The target is a cyclophilin-like domain-containing protein from the Terrabacteria group.

Target sequence: MRLRVVIGDTTLTGRLFDNATARDLASQLPMTLTFGDLHGVEKGAPLPRKLSVDGMPAGDDPQVGDLGYWAPDGNLVLYYGDVAYWNGIMRIGHLDGDMDALATLSGDFSATVELVG

Starting nanobody, numbered sequentially along the chain: QVQLVESGGGLVQAGGSLRLSCAASGSIDRLFIMGWYRQAPGKQRELVAAILSKGKTKYADSVKGRFTISRGNAKNTVYLQMNSLSVEDTAVYYCAALEYGSGRGLSDPDSYDYWGQGTQVTVSS

Backbone model:
């Protein structure tokens, strides 16, 4: 399942994984969300509601470029740095290419997340 | 509960060096970031240096090239090596720690969950 994240004139493309949390997110797309930087390694945005975590592991160690869900707070997360394993991280997708576009954004930004095709 | 204990502060001549240590104890499995803040008389508390669990570091511009933050491995200890000290470095230095998922940024003192008692560093000319 293909998706894109549109930030002004920049478009990041990627895919959703085949898991319960990713499917629950997909059922609500498209969405426009406000992202903020977290610790210089991730961009996070609160979702309007928490997603299902049925069948998901307790946590994960996301890769740079992953799309994730931080279950304790109900946040969609774009990982552009290395954060290690943490309980509560759900890996739900992966963005194509390098994350330089994310790493250079400062402050809060609005992005539209939508399915492709 | 996490407890942070600083050590290594004291009086030092300008141009000298000090090494601060901060040891974390208690429920330390969730600590993501540890760092050092300082507060000089009449000034607000400011970030000196921070280190993430994977080793990425951030420094205040005023200390770059002079100070080095490092992490002791399994002990959840951080160190601040302070070289080429000047009178302007005189302050109380605080260790701080942040759990994953809390707070917004490395520089924001309101983001940190735990604070040490502080250790005085005094640089004489």
């Amino acid at each position: 399942m293909r998706l894109r994240v549109v930030i002004g004139d920049t478009t990041l493309t990627g895919r959703l994984f085949d898991n319960a949390t990713a499917r629950d997110l997909a059922s609500q797309l498209p969405m426009t969300l406000t992202f903020g930087d977290l610790h210089g390694v991730e961009k996070g945005a609160p979702l309007p509601r928490k997603l299902s975590v049925d069948g998901m592991p307790a946590g994960d160690d996301p890769q740079v470029g992953d799309l994730g869900y931080w279950a304790p707070d109900g946040n969609l997360v774009l990982y552009y740095g290395d954060v290690a394993y943490w309980n509560g991280i759900m890996r739900i997708g992966h963005l194509d290419g390098d994350m330089d576009a994310l790493a250079t954004l400062s402050g809060d930004f609005s992005a539209t997340v939508e399915l492709v095709g | 509960q996490v407890q942070l204990v600083e050590s290594g502060g004291g009086l030092v001549q300008a141009g000298g060096s000090l090494r601060l240590s901060c040891a974390a104890s208690g429920s330390i499995d969730r600590l993501f970031i540890m760092g050092w803040y300082r507060q000089a008389p009449g000034k607000q508390r400011e970030l000196v240096a921070a280190i993430l669990s994977k080793g990425k570091t951030k420094y205040a511009d005023s200390v770059k090239g002079r100070f080095t933050i490092s992490r002791g491995n399994a002990k959840n200890t951080v160190y601040l090596q302070m070289n080429s000290l000047s009178v302007e470095d005189t302050a109380v230095y605080y260790c701080a720690a942040l759990e994953y998922g809390s707070g917004r940024g490395l520089s924001d003192p309101d983001s940190y969950d735990y604070w040490g008692q502080g250790t005085q560093v005094t640089v004489s000319s």

All structures and effects here are computed predictions, with none confirmed by experiment.

What does Leu106Asp, in the binder's CDR3, do?

Result: Predicted affinity is about the same, and the starting sequence remains the working design. Leucine only grazes target His39. Aspartate hydrogen-bonds to it through its own backbone, but sits near the like charge of target Asp37. Binder Phe32 and Ser102 also lose contacts with His39, so gains and losses may cancel.

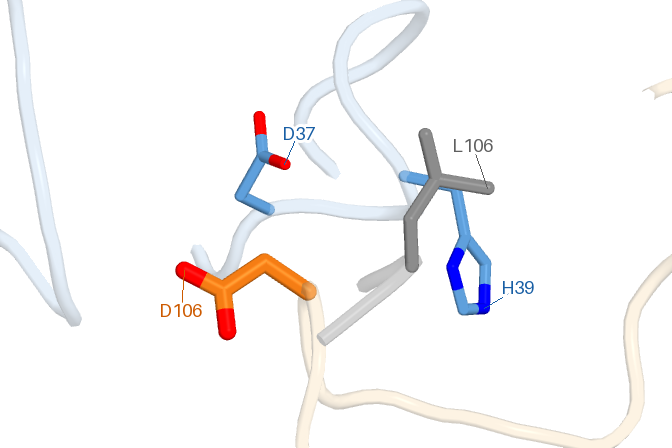
Leu106Asp near target Asp37 and His39, with the old binder laid onto the new pose, the old side chain gray, the new one orange and target residues blue. Here and below, any dashes link polar atoms that lie close in one sampled model; some don't hold up in repeat predictions, and the text doesn't count them.

How does Leu52Ser, in CDR2, fare?

Result: It is expected to enhance affinity and joins the working design. Leucine lightly brushes target His39 and Val41, while serine brushes only His39. No new contact explains the gain, though a smaller side chain may let the loop settle more easily.

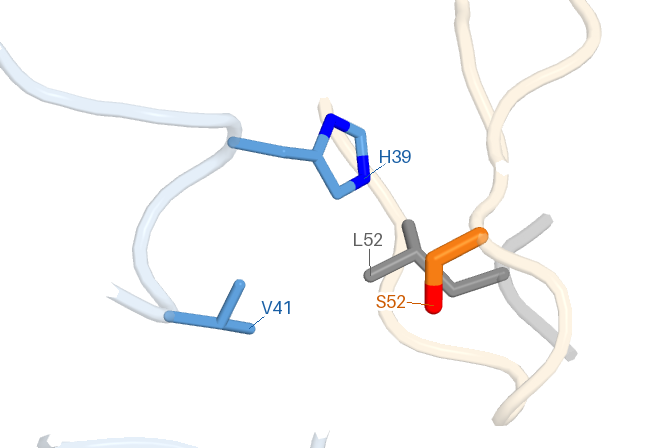
Leu52Ser beside target His39 and Val41.

What about Ser52Asn at the same position?

Result: The predicted effect is negative, so serine stays. Asparagine trades a faint contact with target His39 for equally faint ones with Val41 and Asp82. This fits a preference for a small residue here.

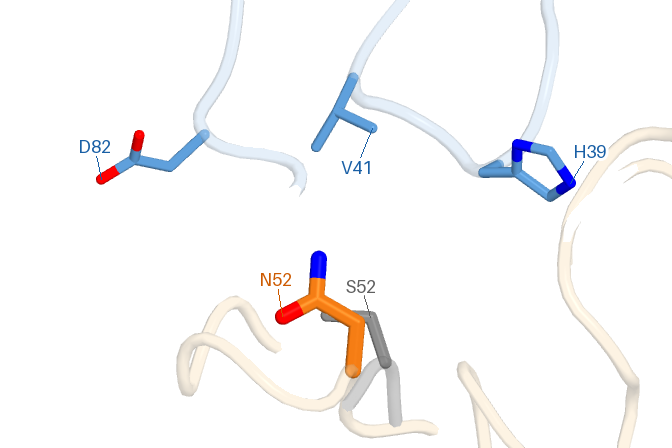
Ser52Asn with target His39, Val41 and Asp82.

What does Leu106Asp do with Ser52 in place?

Result: This time it brings a predicted gain and is kept. Where leucine has no stable contact, aspartate rests against target Leu38 and His39 and hydrogen-bonds to both the backbone and side chain of His39. Binder Tyr100 also gains packing with target Leu38 and a hydrogen bond to Tyr79. Only position 52 differs from the earlier attempt, which suggests that CDR2 influences how CDR3 meets the target.

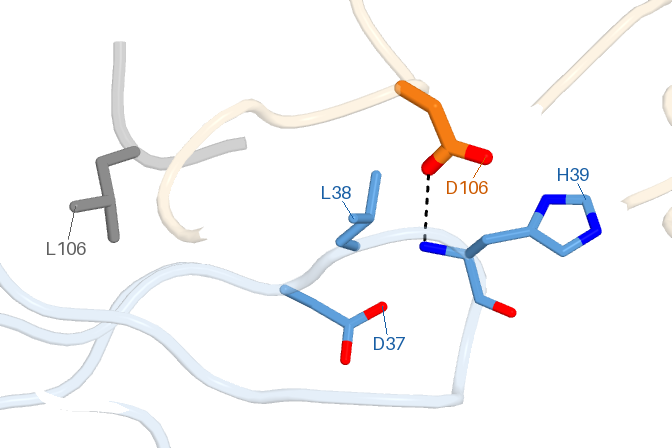
Leu106Asp with target Asp37, Leu38 and His39, the old binder laid onto the new pose.

How does Ile33Leu/Lys54Ser, spanning CDR1 and CDR2, compare?

Result: The pair is expected to reduce affinity and is dropped. Leucine lies against target His39 as isoleucine does. Serine replaces lysine's salt bridge to target Asp82, and its packing against Asp82 and Ala84, with a hydrogen bond to the Asp82 backbone. Binder Phe32 also loses target Val83. The missing charge pair is a plausible cause, but neither mutation is tested alone.

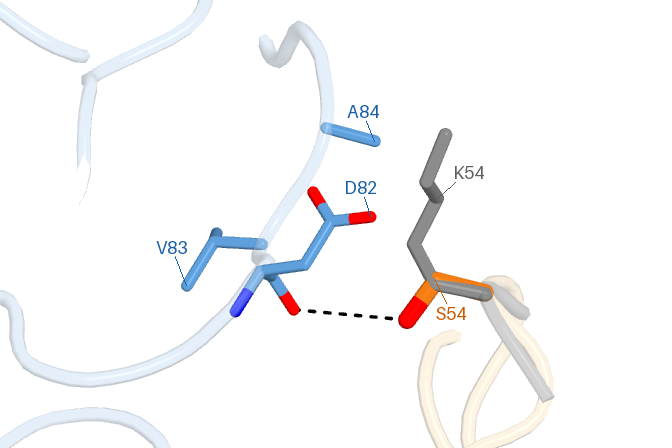
Lys54Ser beside target Asp82, Val83 and Ala84.

What happens with Tyr100Val in CDR3?

Result: There is a large predicted loss, and tyrosine stays. Tyr100 nestles among target Leu38, Glu42, Trp70, Val83, Trp86 and Ile89, hydrogen-bonding to Glu42 and Tyr79. The valine design cannot be placed reliably on the target. Valine is probably too short to fill this largely hydrophobic pocket, and it has no hydroxyl.

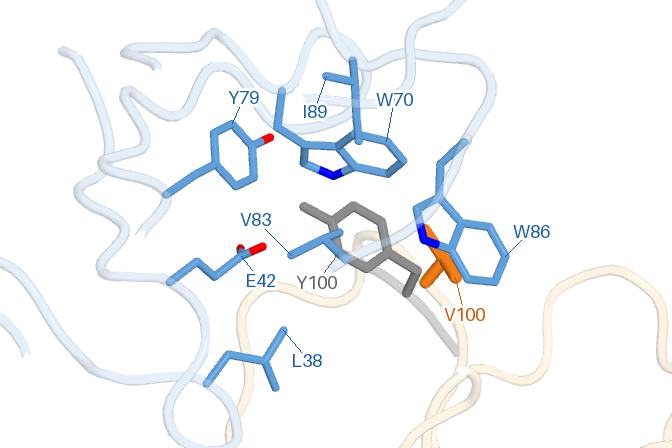
Tyr100Val laid onto the earlier design's pose, among target Leu38, Glu42, Trp70, Tyr79, Val83, Trp86 and Ile89.

What is the effect of Asp29Leu in CDR1?

Result: It is predicted to diminish binding sharply and is set aside. Aspartate only skims target Trp86, and the new design has no dependable modelled complex. The contacts do not explain the loss; an effect on loop shape is possible.

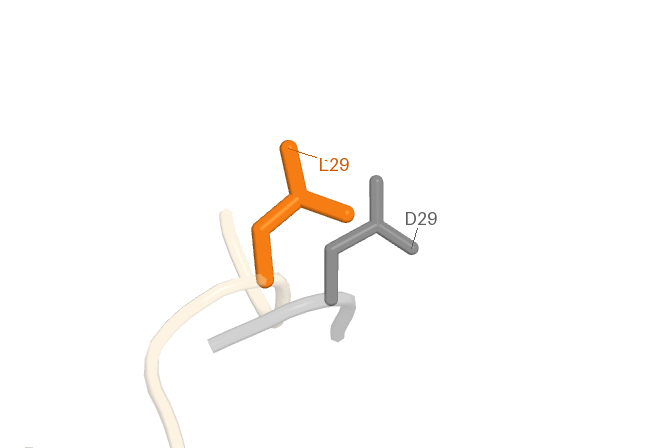
Asp29Leu, with no target residue close enough to draw.

How does Lys58Asn, in CDR2, affect the design?

Result: The predicted effect is neutral, and the working design keeps lysine. Packing against target His39 fades to a light touch, and binder Asp106 loses its contact with target Leu38. Neither contact seems decisive here.

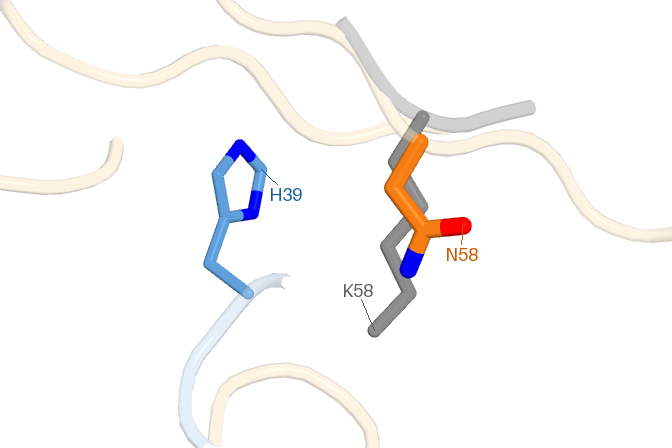
Lys58Asn beside target His39.

What follows from Leu31Glu in CDR1?

Result: It is expected to reduce affinity greatly, so leucine remains. Leu31 makes only marginal contact with target Trp86, yet the glutamate design yields no trustworthy bound arrangement. That contact hardly explains the loss, although a charge may be unwelcome near the aromatic ring or may unsettle the loop.

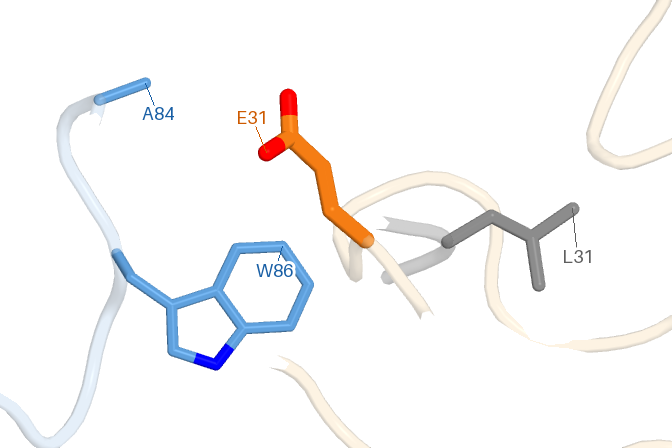
Leu31Glu near target Ala84 and Trp86.

What does Ser52Thr/Gly101Phe, in CDR2 and CDR3, do?

Result: The predicted effect is strongly negative, and neither mutation is kept. Ser52 just reaches target His39 and Gly101 just reaches target Trp70, while the new design's placement is uncertain. A phenyl ring could crowd the target or restrict CDR3, and threonine adds bulk where serine is favored. Their shares cannot be separated.

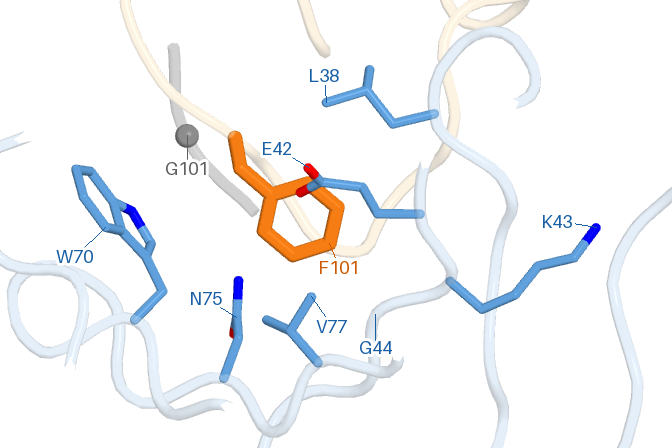
Gly101Phe among target residues including Leu38, Glu42, Trp70 and Asn75.

How does Asp106Met, in CDR3, fare?

Result: A large predicted loss leaves aspartate in place. Methionine's side chain cannot reproduce aspartate's hydrogen bonds to target His39, and no reliable complex emerges. Since leucine also trails aspartate once Ser52 is present, polar bonding appears more useful here than hydrophobic bulk.

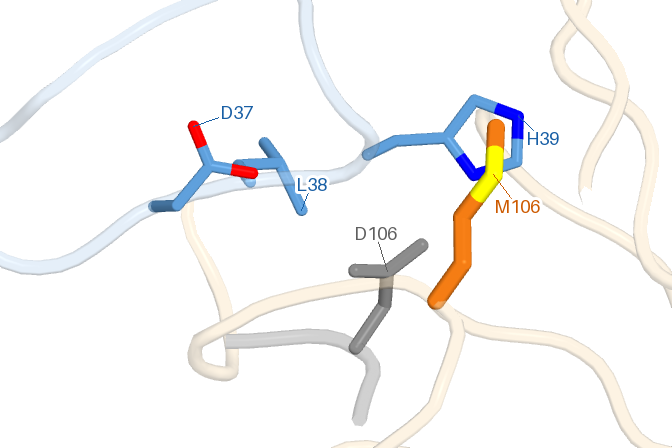
Asp106Met laid onto the earlier design's pose, with target Asp37, Leu38 and His39.

What happens with Ser53Ile/Lys54Arg in CDR2?

Result: The pair is predicted to boost binding, and both mutations enter the working design. Isoleucine lies against target Trp86, which serine scarcely reaches. Arginine preserves the salt bridge to target Asp82 and the packing with Asp82 and Ala84. The added hydrophobic contact is a reasonable explanation, but either mutation could contribute.

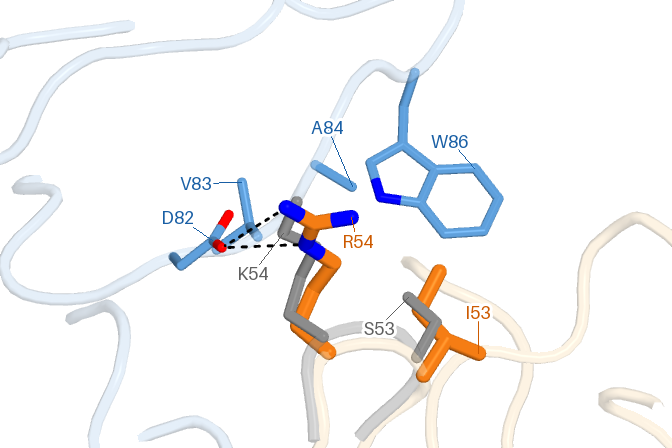
Ser53Ile/Lys54Arg with target Asp82, Val83, Ala84 and Trp86.

What about Ser102Met in CDR3?

Result: Expected affinity is essentially unchanged, so serine stays. Serine rests against target Asn75, whereas methionine finds no lasting partner. The Asn75 contact therefore seems dispensable.

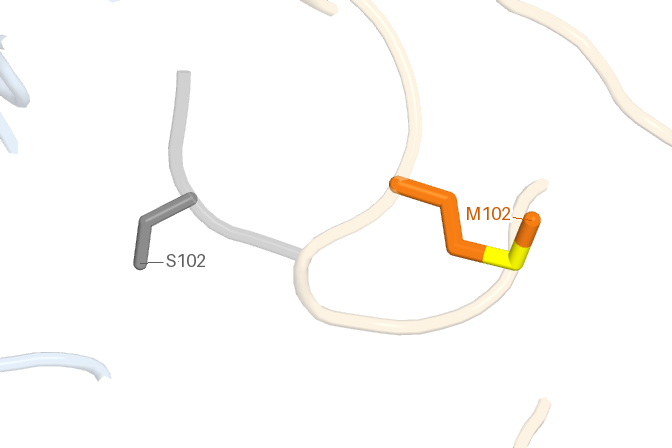
Ser102Met, with the old binder laid onto the new pose and no target residue close enough to draw.

How does Gly103Glu, next along CDR3, compare?

Result: There is no clear predicted gain or loss, and glycine is retained. Neither residue contacts the target consistently, which probably explains why the added charge is tolerated.

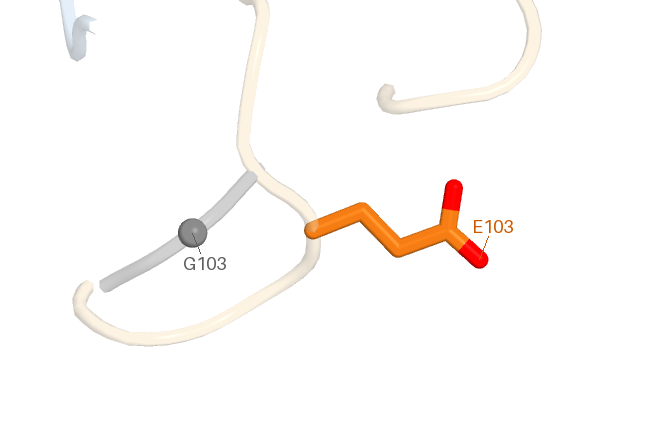
Gly103Glu, with the old binder laid onto the new pose and no target residue within drawing range.

What is the effect of Ile33Asp/Ser52Met, in CDR1 and CDR2?

Result: The pair is expected to reduce affinity greatly and is discarded. Asp33 keeps contact with target His39 and adds a hydrogen bond, but Met52 loses the bond that the Ser52 backbone now makes to that histidine. The binder shifts, and its Lys56 loses contacts with target His39 and Gly40. Binder Arg54 gains a salt bridge to target Asp61, and binder Leu98 meets target Leu38 and His39, apparently without compensating. Bulk at 52, charge at 33 or both may cause the shift.

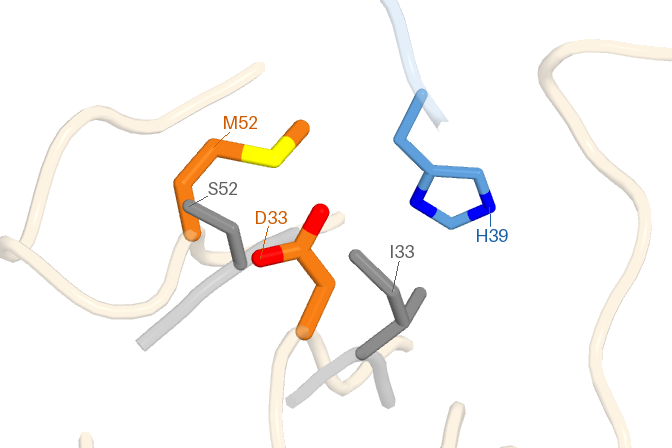
Ile33Asp/Ser52Met beside target His39.

Which design is best overall?

It is the one carrying Leu52Ser/Ser53Ile/Lys54Arg/Leu106Asp, with a large predicted gain over the start and a confidently modelled interface.

Final sequence: QVQLVESGGGLVQAGGSLRLSCAASGSIDRLFIMGWYRQAPGKQRELVAAISIRGKTKYADSVKGRFTISRGNAKNTVYLQMNSLSVEDTAVYYCAALEYGSGRGDSDPDSYDYWGQGTQVTVSS

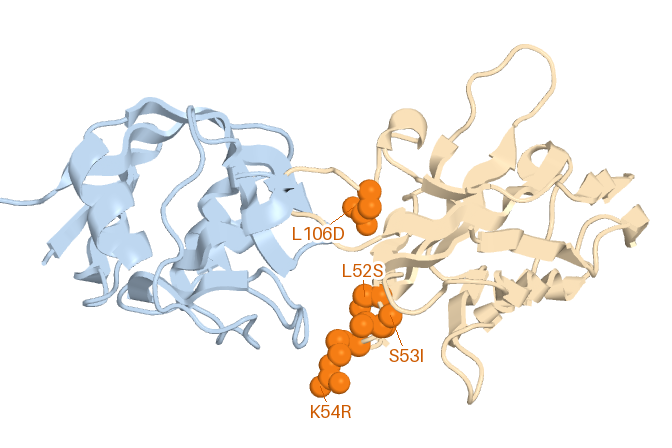
The whole final complex, with the target pale blue, the binder pale orange and side chains that differ from the start as orange spheres.

What does this target want from a binder?

The predictions favor tyrosine at binder position 100, filling the pocket around target Trp70, Trp86 and Ile89 and hydrogen-bonding to Glu42 and Tyr79. Binder Phe32 adds hydrophobic packing nearby, though it is never varied. Target His39 is the other focus, surrounded by binder Ile33, Ser52, Lys56 and Asp106. There the predictions favor a small residue at 52 together with a hydrogen-bonding aspartate at 106, despite nearby target Asp37. They also favor, as a pair, a hydrophobic residue at 53 against target Trp86 and a positive one at 54 facing target Asp82.

The predictions argue against shrinking binder Tyr100 to valine, enlarging Ser52 or making Asp106 hydrophobic. Designs that remove the charge at 54, add a ring at 101 or put an acid at 33 also fare poorly, though each carries a second mutation. Binder Asp29 and Leu31 are best retained despite their slight contacts, while the mutations tried at 58, 102 and 103 make little predicted difference.